User: How can a small helical binder grip a surface where oily side chains lie among acidic and polar ones? The target is a DUF1642 domain-containing protein from Aerococcaceae.

Target: MGIFDLFKRKKNVKVEHENTQPTQVTEDFVGLKLSTNTLNVIEPTNEQINQAAEVAINAFDEFVLLEWRSQGGQFAFIQGIGFGTSYRLEYAPIGSQAGYAYVVEGVSLEDAQSYFFEFAEQHKVNFDASWQWQAIV

Starting minibinder: SELAERIRELFRRGDPASIEELIRLISEATGLDESIVRRVVEAARNGESLPGVISPSEFQQNSTRSRKIYRIAIFLRRQ

Structure prediction before any mutation:
């Protein structure tokens, strides 16, 4: 936004009658994104997700967040917060009310990784009755 | 981790000096402003689910800042 106009004068000299291109907003991506305190990865590999989960389970300042944004702007996420030997997982399916999620605690690293992989592949997770729908914000 | 253990110890002690050190440590570790961290710590001490510093829409938009605030709140609440 701020610095681009100085270089636009060179563009104005060369090509002036193209259709105005829409400004790309880098914050609006389509697809899968992995976020942690130290990483932001578009279309992460399973190995990246697995390593992030291994680090975050026993680290105060880490988390695992997988987000999916559809072409139509729909949004879902799953987040893991580690407590030493287990995860709290929070899953917000497409169309969920903001600030709410299905929550489960006491999830092993291996089970959390399985849920993360399921979300990465299907953009949803199959959960059981132990997950509770609740306000998280 | 050593940081997590130190944070738990300071939170458990709960005296004013420990709480000030706790706020400083969390702020340094996360980059969050101390005023925000203080609100999160106080909410946790009072048994409140979440501080009033994150709106549901900000959380749904998944800002890194809102996720850090949430992570701290949940970590402290389980102490």
């Amino acid at each position: 936004m701020g610095i681009f106009d100085l270089f636009k004068r060179k563009k104005n000299v060369k090509v002036e009658h193209e259709n105005t291109q829409p400004t790309q907003v880098t914050e609006d991506f389509v697809g899968l994104k992995l976020s942690t305190n130290t990483l932001n990865v578009i279309e992460p590999t399973n190995e990246q997700i697995n390593q992030a989960a291994e680090v975050a389970i026993n680290a105060f300042d880490e988390f695992v967040l997988l987000e999916w944004r559809s072409q139509g702007g729909q949004f879902a996420f799953i987040q893991g917060i580690g407590f030493g030997t287990s995860y709290r997982l929070e899953y917000a399916p497409i169309g969920s009310q903001a600030g709410y999620a299905y929550v489960v605690e006491g999830v092993s690293l291996e089970d959390a990784q399985s849920y993360f992989f399921e979300f990465a592949e299907q953009h949803k997770v199959n959960f059981d009755a132990s997950w509770q729908w609740q306000a998280i914000v | 981790s050593e940081l997590a253990e130190r944070i738990r110890e300071l939170f458990r002690r709960g005296d004013p000096a420990s709480i000030e050190e706790l706020i400083r440590l969390i702020s340094e570790a996360t980059g969050l402003d101390e005023s925000i961290v203080r609100r999160v710590v106080e909410a946790a001490r009072n048994g409140e689910s979440l501080p009033g510093v994150i709106s549901p829409s900000e959380f749904q938009q998944n800002s890194t800042r809102s996720r850090k605030i949430y992570r701290i709140a949940i970590f402290l609440r389980r102490q």

Model: It has to cover the oily patches without stranding polar groups. The starting binder mainly uses helices 4 and 5, meeting the target's Phe60, Ile81, Phe83, Ile136 and Val137, along with polar residues such as Gln79 and Glu90. All structures and binding effects here are computed, not measured.

User: Characterise the effect of the binder mutation Lys68Leu.

Model: Predicted binding improves greatly. On helix 5, lysine hydrogen-bonds to the target's Asn37, whereas leucine rests against both Asn37 and Asp61. A compact nonpolar side chain may cover this spot better than a flexible charged one. This variant becomes the best design so far, the base for further mutations.

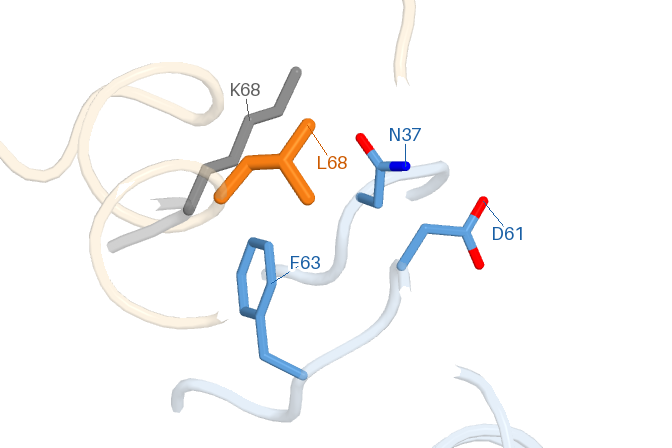
Lys68Leu beside the target's Asn37, Asp61 and Phe63, with the old side chain gray, the new one orange and target residues blue. Each close-up shows one of several predicted models, with close polar atoms joined by dashes; the discussion ignores those that don't recur across predictions.

User: What do Arg67Tyr and Arg78Leu together do to affinity?

Model: They lower predicted affinity sharply. Tyr67 keeps arginine's contact with the target's Phe63 and Leu65 but loses its hydrogen bond to Gln79. Leu78 still meets the target's Phe83, and the binder shifts. Either helix 5 mutation could be responsible.

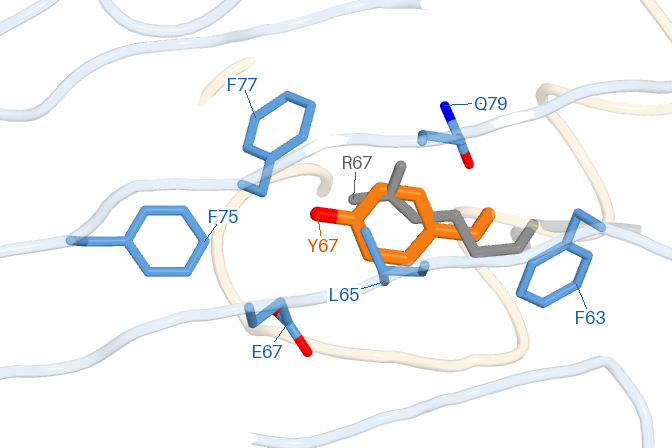
Arg67Tyr with the target's Phe63, Leu65 and Gln79.

User: Is Leu50Ile with Phe59Val an upgrade?

Model: No, it's a large predicted downgrade. Leu50, in a loop, touches the target's Val137, while Phe59 on helix 4 covers Ile136 and Val137. The variant has no reliable modelled placement. Valine may be too short, but the mutations' effects can't be separated.

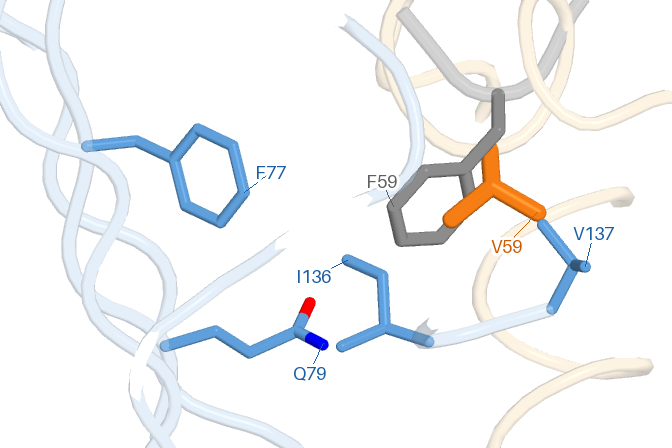
Phe59Val near the target's Ile136 and Val137.

User: Are Phe59Trp and Leu68Pro likely to make the binder stickier?

Model: No, likely far less sticky, and no dependable arrangement emerges. Tryptophan might crowd the target's Ile136 and Val137, or proline might distort helix 5 beside the target's Asn37 and Asp61.

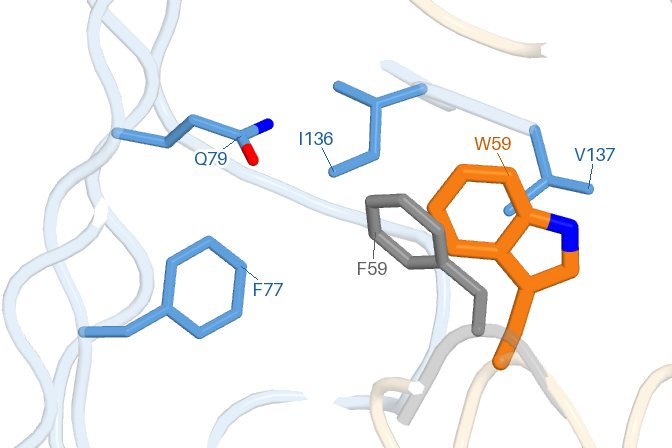
Phe59Trp near the target's Ile136 and Val137.

User: Does Phe59Ala strengthen binding?

Model: No, predicted binding gets much weaker. Alanine loses the ring's hold on the target's Ile136 and Val137. The binder shifts, and its Pro51, Pro56 and Tyr70 also leave Val137, suggesting that phenylalanine anchors this hydrophobic cluster.

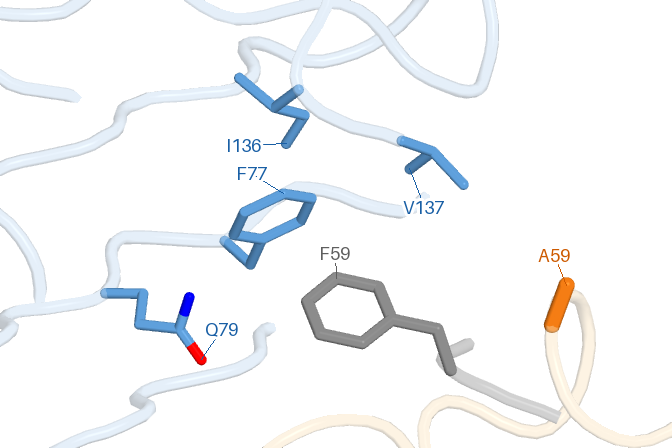
Phe59Ala with the target's Ile136 and Val137.

User: How would you characterise Leu68Asn?

Model: Binding suffers badly in the prediction. Leucine lies against the target's Asn37 and Asp61, but with the similarly sized asparagine, the binder finds no convincing position. Since lysine also fares worse, nonpolar character probably matters here.

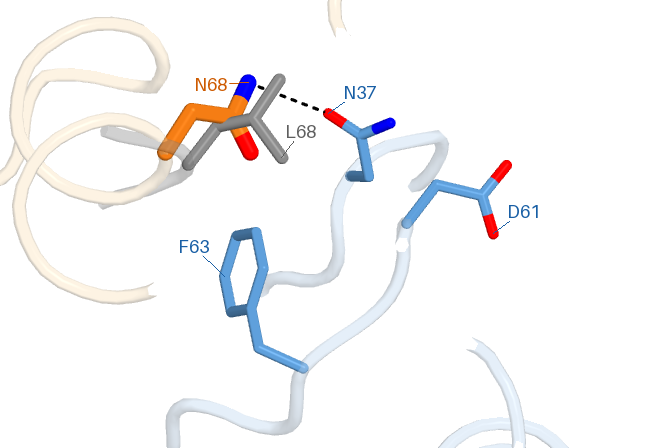
Leu68Asn near the target's Asn37 and Asp61.

User: What does Arg78His do to affinity?

Model: It raises predicted affinity. Both side chains touch the target's Phe83, though histidine's flat, polar ring may suit it better. Elsewhere, the binder's Ala4 gains contact with the target's Phe60 while Ile26 loses it. This becomes the best design so far.

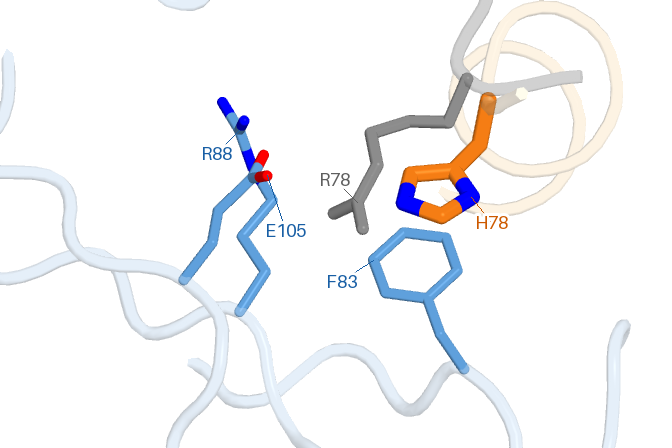
Arg78His with the target's Phe83, Arg88 and Glu105.

User: Is Glu58Gln plus Phe75Leu an upgrade?

Model: No, a steep predicted downgrade. Neither residue at position 58, on helix 4, holds the target steadily. Leu75 on helix 5 still meets the target's Phe60, but the binder shifts. Losing ring-to-ring contact is a plausible cause, though neither mutation is tested alone.

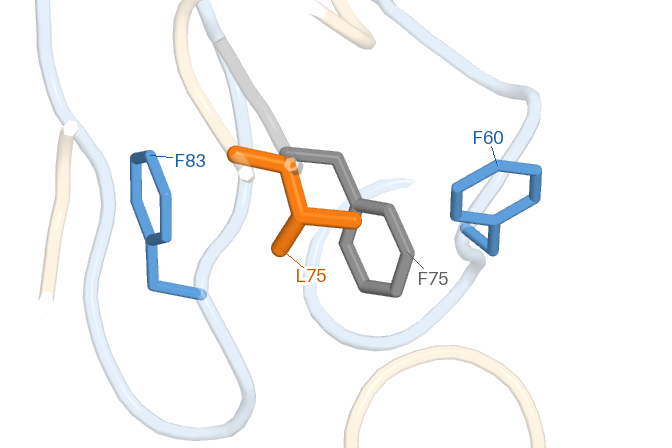
Phe75Leu beside the target's Phe60 and Phe83.

User: Is Arg71Lys likely to make it stickier?

Model: No, stickiness is likely unchanged. From helix 5, arginine hydrogen-bonds to the backbone of the target's Ala59, Glu62 and Gly82. Lysine exchanges the Gly82 bond for one to Phe60 and still lies along Phe60 and Ile81. Either long, positive donor seems to serve. Arginine stays.

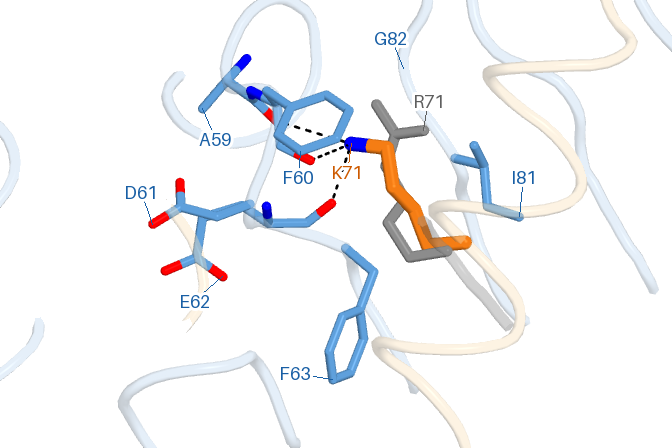
Arg71Lys among the target's Ala59, Phe60, Glu62, Ile81 and Gly82.

User: Does Ser63Asp strengthen binding?

Model: No, modelled binding weakens greatly. This loop serine grazes the target's Ser35, Leu65 and Glu67, while aspartate makes no lasting contact. Repulsion from Glu67 may contribute.

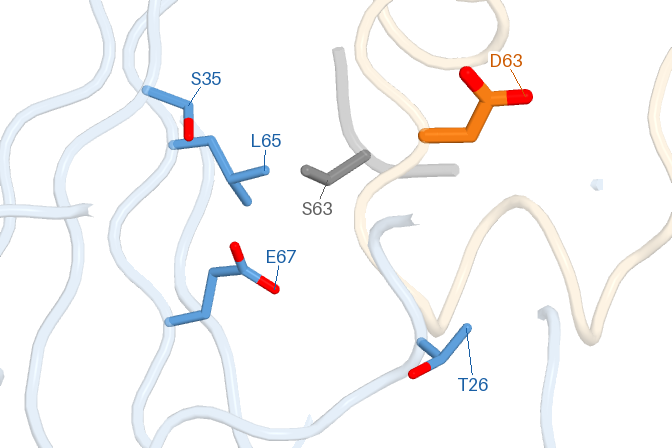
Ser63Asp near the target's Ser35, Leu65 and Glu67.

User: Characterise the effect of Arg65Leu.

Model: Predicted binding suffers heavily. Neither side chain at this helix 5 position steadily touches the target, so local contacts don't explain it. Farther away, the binder's Leu3 and Ala4 lose the target's Phe60.

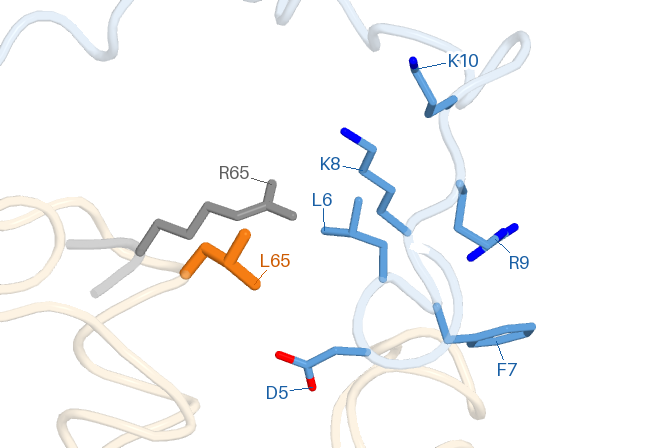
Arg65Leu with the target's Asp5 through Lys10.

User: What does Arg67Gly do to affinity?

Model: It lowers expected affinity drastically, leaving the binder's placement uncertain. Arginine stretches over the target's Phe63, Leu65 and Phe77 and hydrogen-bonds to Gln79. Glycine can do neither, and may also loosen the helix.

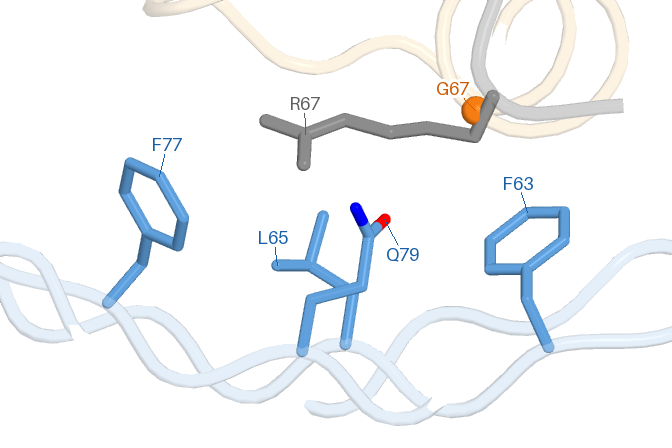
Arg67Gly with the target's Phe63, Leu65, Phe77 and Gln79.

User: Is Gln60Asn with Asn62Gly an upgrade?

Model: Yes, it's a predicted upgrade. On helix 4, the shorter Asn60 keeps glutamine's contacts with the target's Phe75 and Ala98. In the following loop, Asn62 has no steady partner by now, and Gly62 just brushes the target's Glu67. Glycine might ease the turn, but neither mutation can be credited alone. Both carry forward into the best design so far.

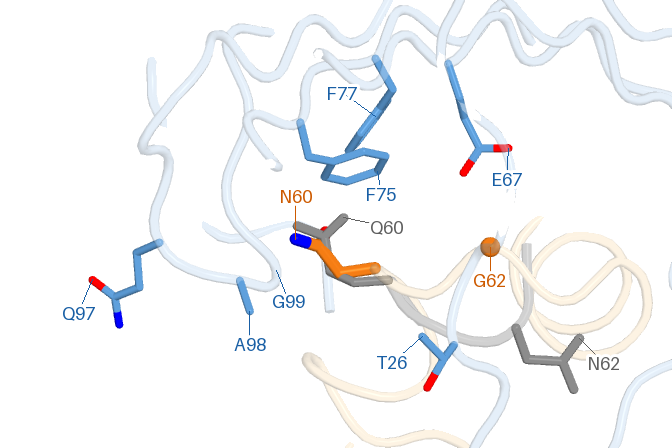
Gln60Asn and Asn62Gly near the target's Glu67, Phe75 and Ala98.

User: Is His78Leu likely to make the binder stickier?

Model: No, likely much less sticky. Leucine still touches the target's Phe83, but the binder's Arg71 and Ile72 lose the target's Asp61. Oiliness alone seems insufficient here, perhaps because the target's acidic Glu105 is nearby.

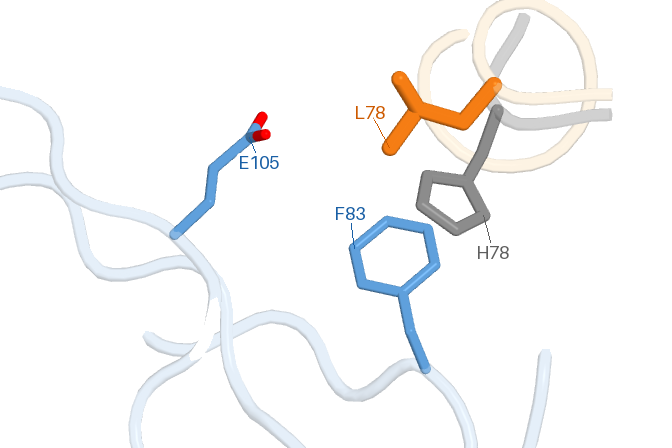
His78Leu beside the target's Phe83 and Glu105.

User: Do Ala4Met and Tyr70Leu strengthen binding?

Model: No, computed binding gets far weaker. Met4 on helix 1 extends alanine's contact with the target's Phe60 to Asn58, Ala59 and Phe83. On helix 5, Tyr70 lies against the target's Ile81, Ile136 and Val137 and hydrogen-bonds to Arg88 and Glu90, whereas leucine only skims Gln79, Glu90 and Ile136. Losing the ring and hydroxyl is the likelier cause, though methionine may contribute.

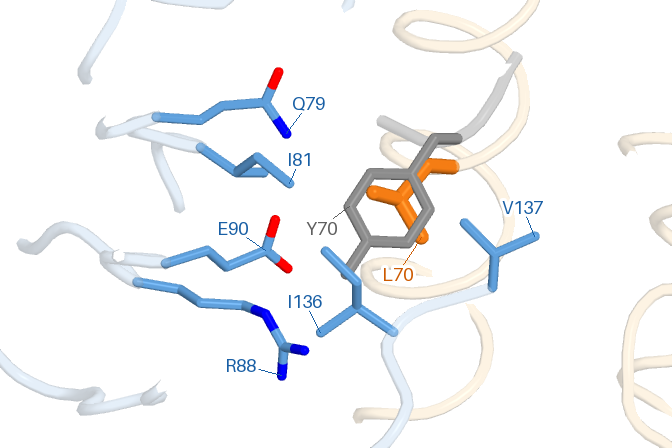
Tyr70Leu among the target's Ile81, Arg88, Glu90, Ile136 and Val137.

User: How would you characterise Thr64Trp?

Model: Predicted binding suffers greatly. Threonine, early in helix 5, sits against the target's Asn37. Tryptophan makes only glancing contact with Thr20, Gln21 and Asn37, so its bulky ring probably fits this polar edge poorly.

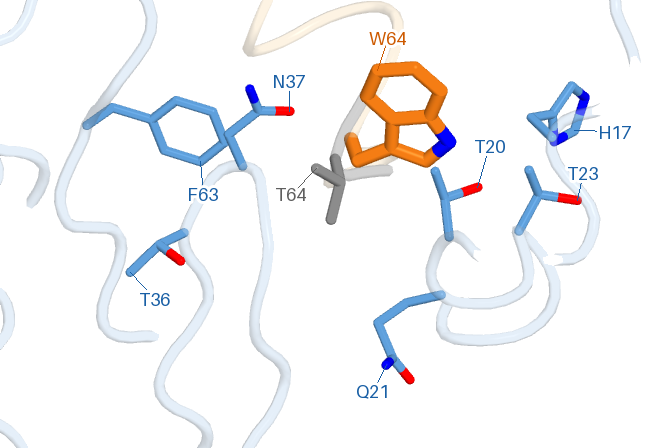
Thr64Trp near the target's Thr20, Gln21 and Asn37.

User: What do Thr64Gln and Arg77Gln do to affinity?

Model: Nothing meaningful; predicted affinity holds steady. Gln64 replaces threonine's contact with hydrogen bonds to the target's Asn40 and the backbone of Thr36, Asn37 and Leu39. Position 77, also on helix 5, has no stable target contact either way. The new bonds may merely replace bonds to water, or the mutations may offset each other. Neither is kept.

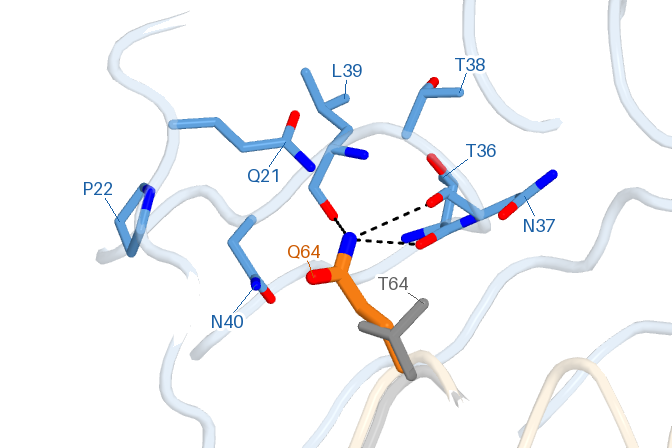
Thr64Gln with the target's Thr36, Asn37, Leu39 and Asn40.

User: Which design comes out best, and what does this target want?

Model: The best carries Gln60Asn, Asn62Gly, Lys68Leu and Arg78His. It is predicted to bind far better than the start, with a confidently modelled interface.

Final minibinder: SELAERIRELFRRGDPASIEELIRLISEATGLDESIVRRVVEAARNGESLPGVISPSEFNQGSTRSRLIYRIAIFLRHQ

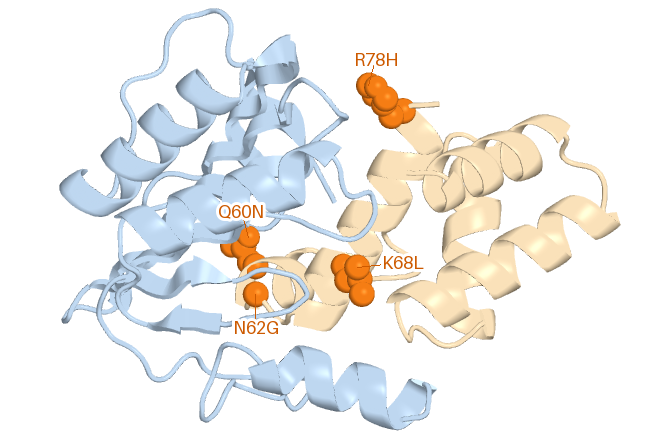
The final complex, with the target pale blue, the binder pale orange and side chains that differ from the start as orange spheres.

The predictions favor phenylalanine at binder position 59 over the target's Ile136 and Val137, leucine at 68 against Asn37 and Asp61, and histidine at 78 against Phe83. They favor arginine at 67, spanning oily residues to reach the target's Gln79, and either arginine or lysine at 71, bonding to the target's backbone.

On evidence from paired mutations, they also favor tyrosine at 70 for the target's Arg88 and Glu90, phenylalanine at 75 for the target's Phe60, and Asn60 together with Gly62 in the binder.

They disfavor stripping the side chains at 59 or 67, and placing aspartate at 63, tryptophan at 64, asparagine at 68, or leucine at 65 or 78. Neither added oiliness nor extra hydrogen bonds guarantee better predicted binding, so each side chain needs to suit its own patch of the target.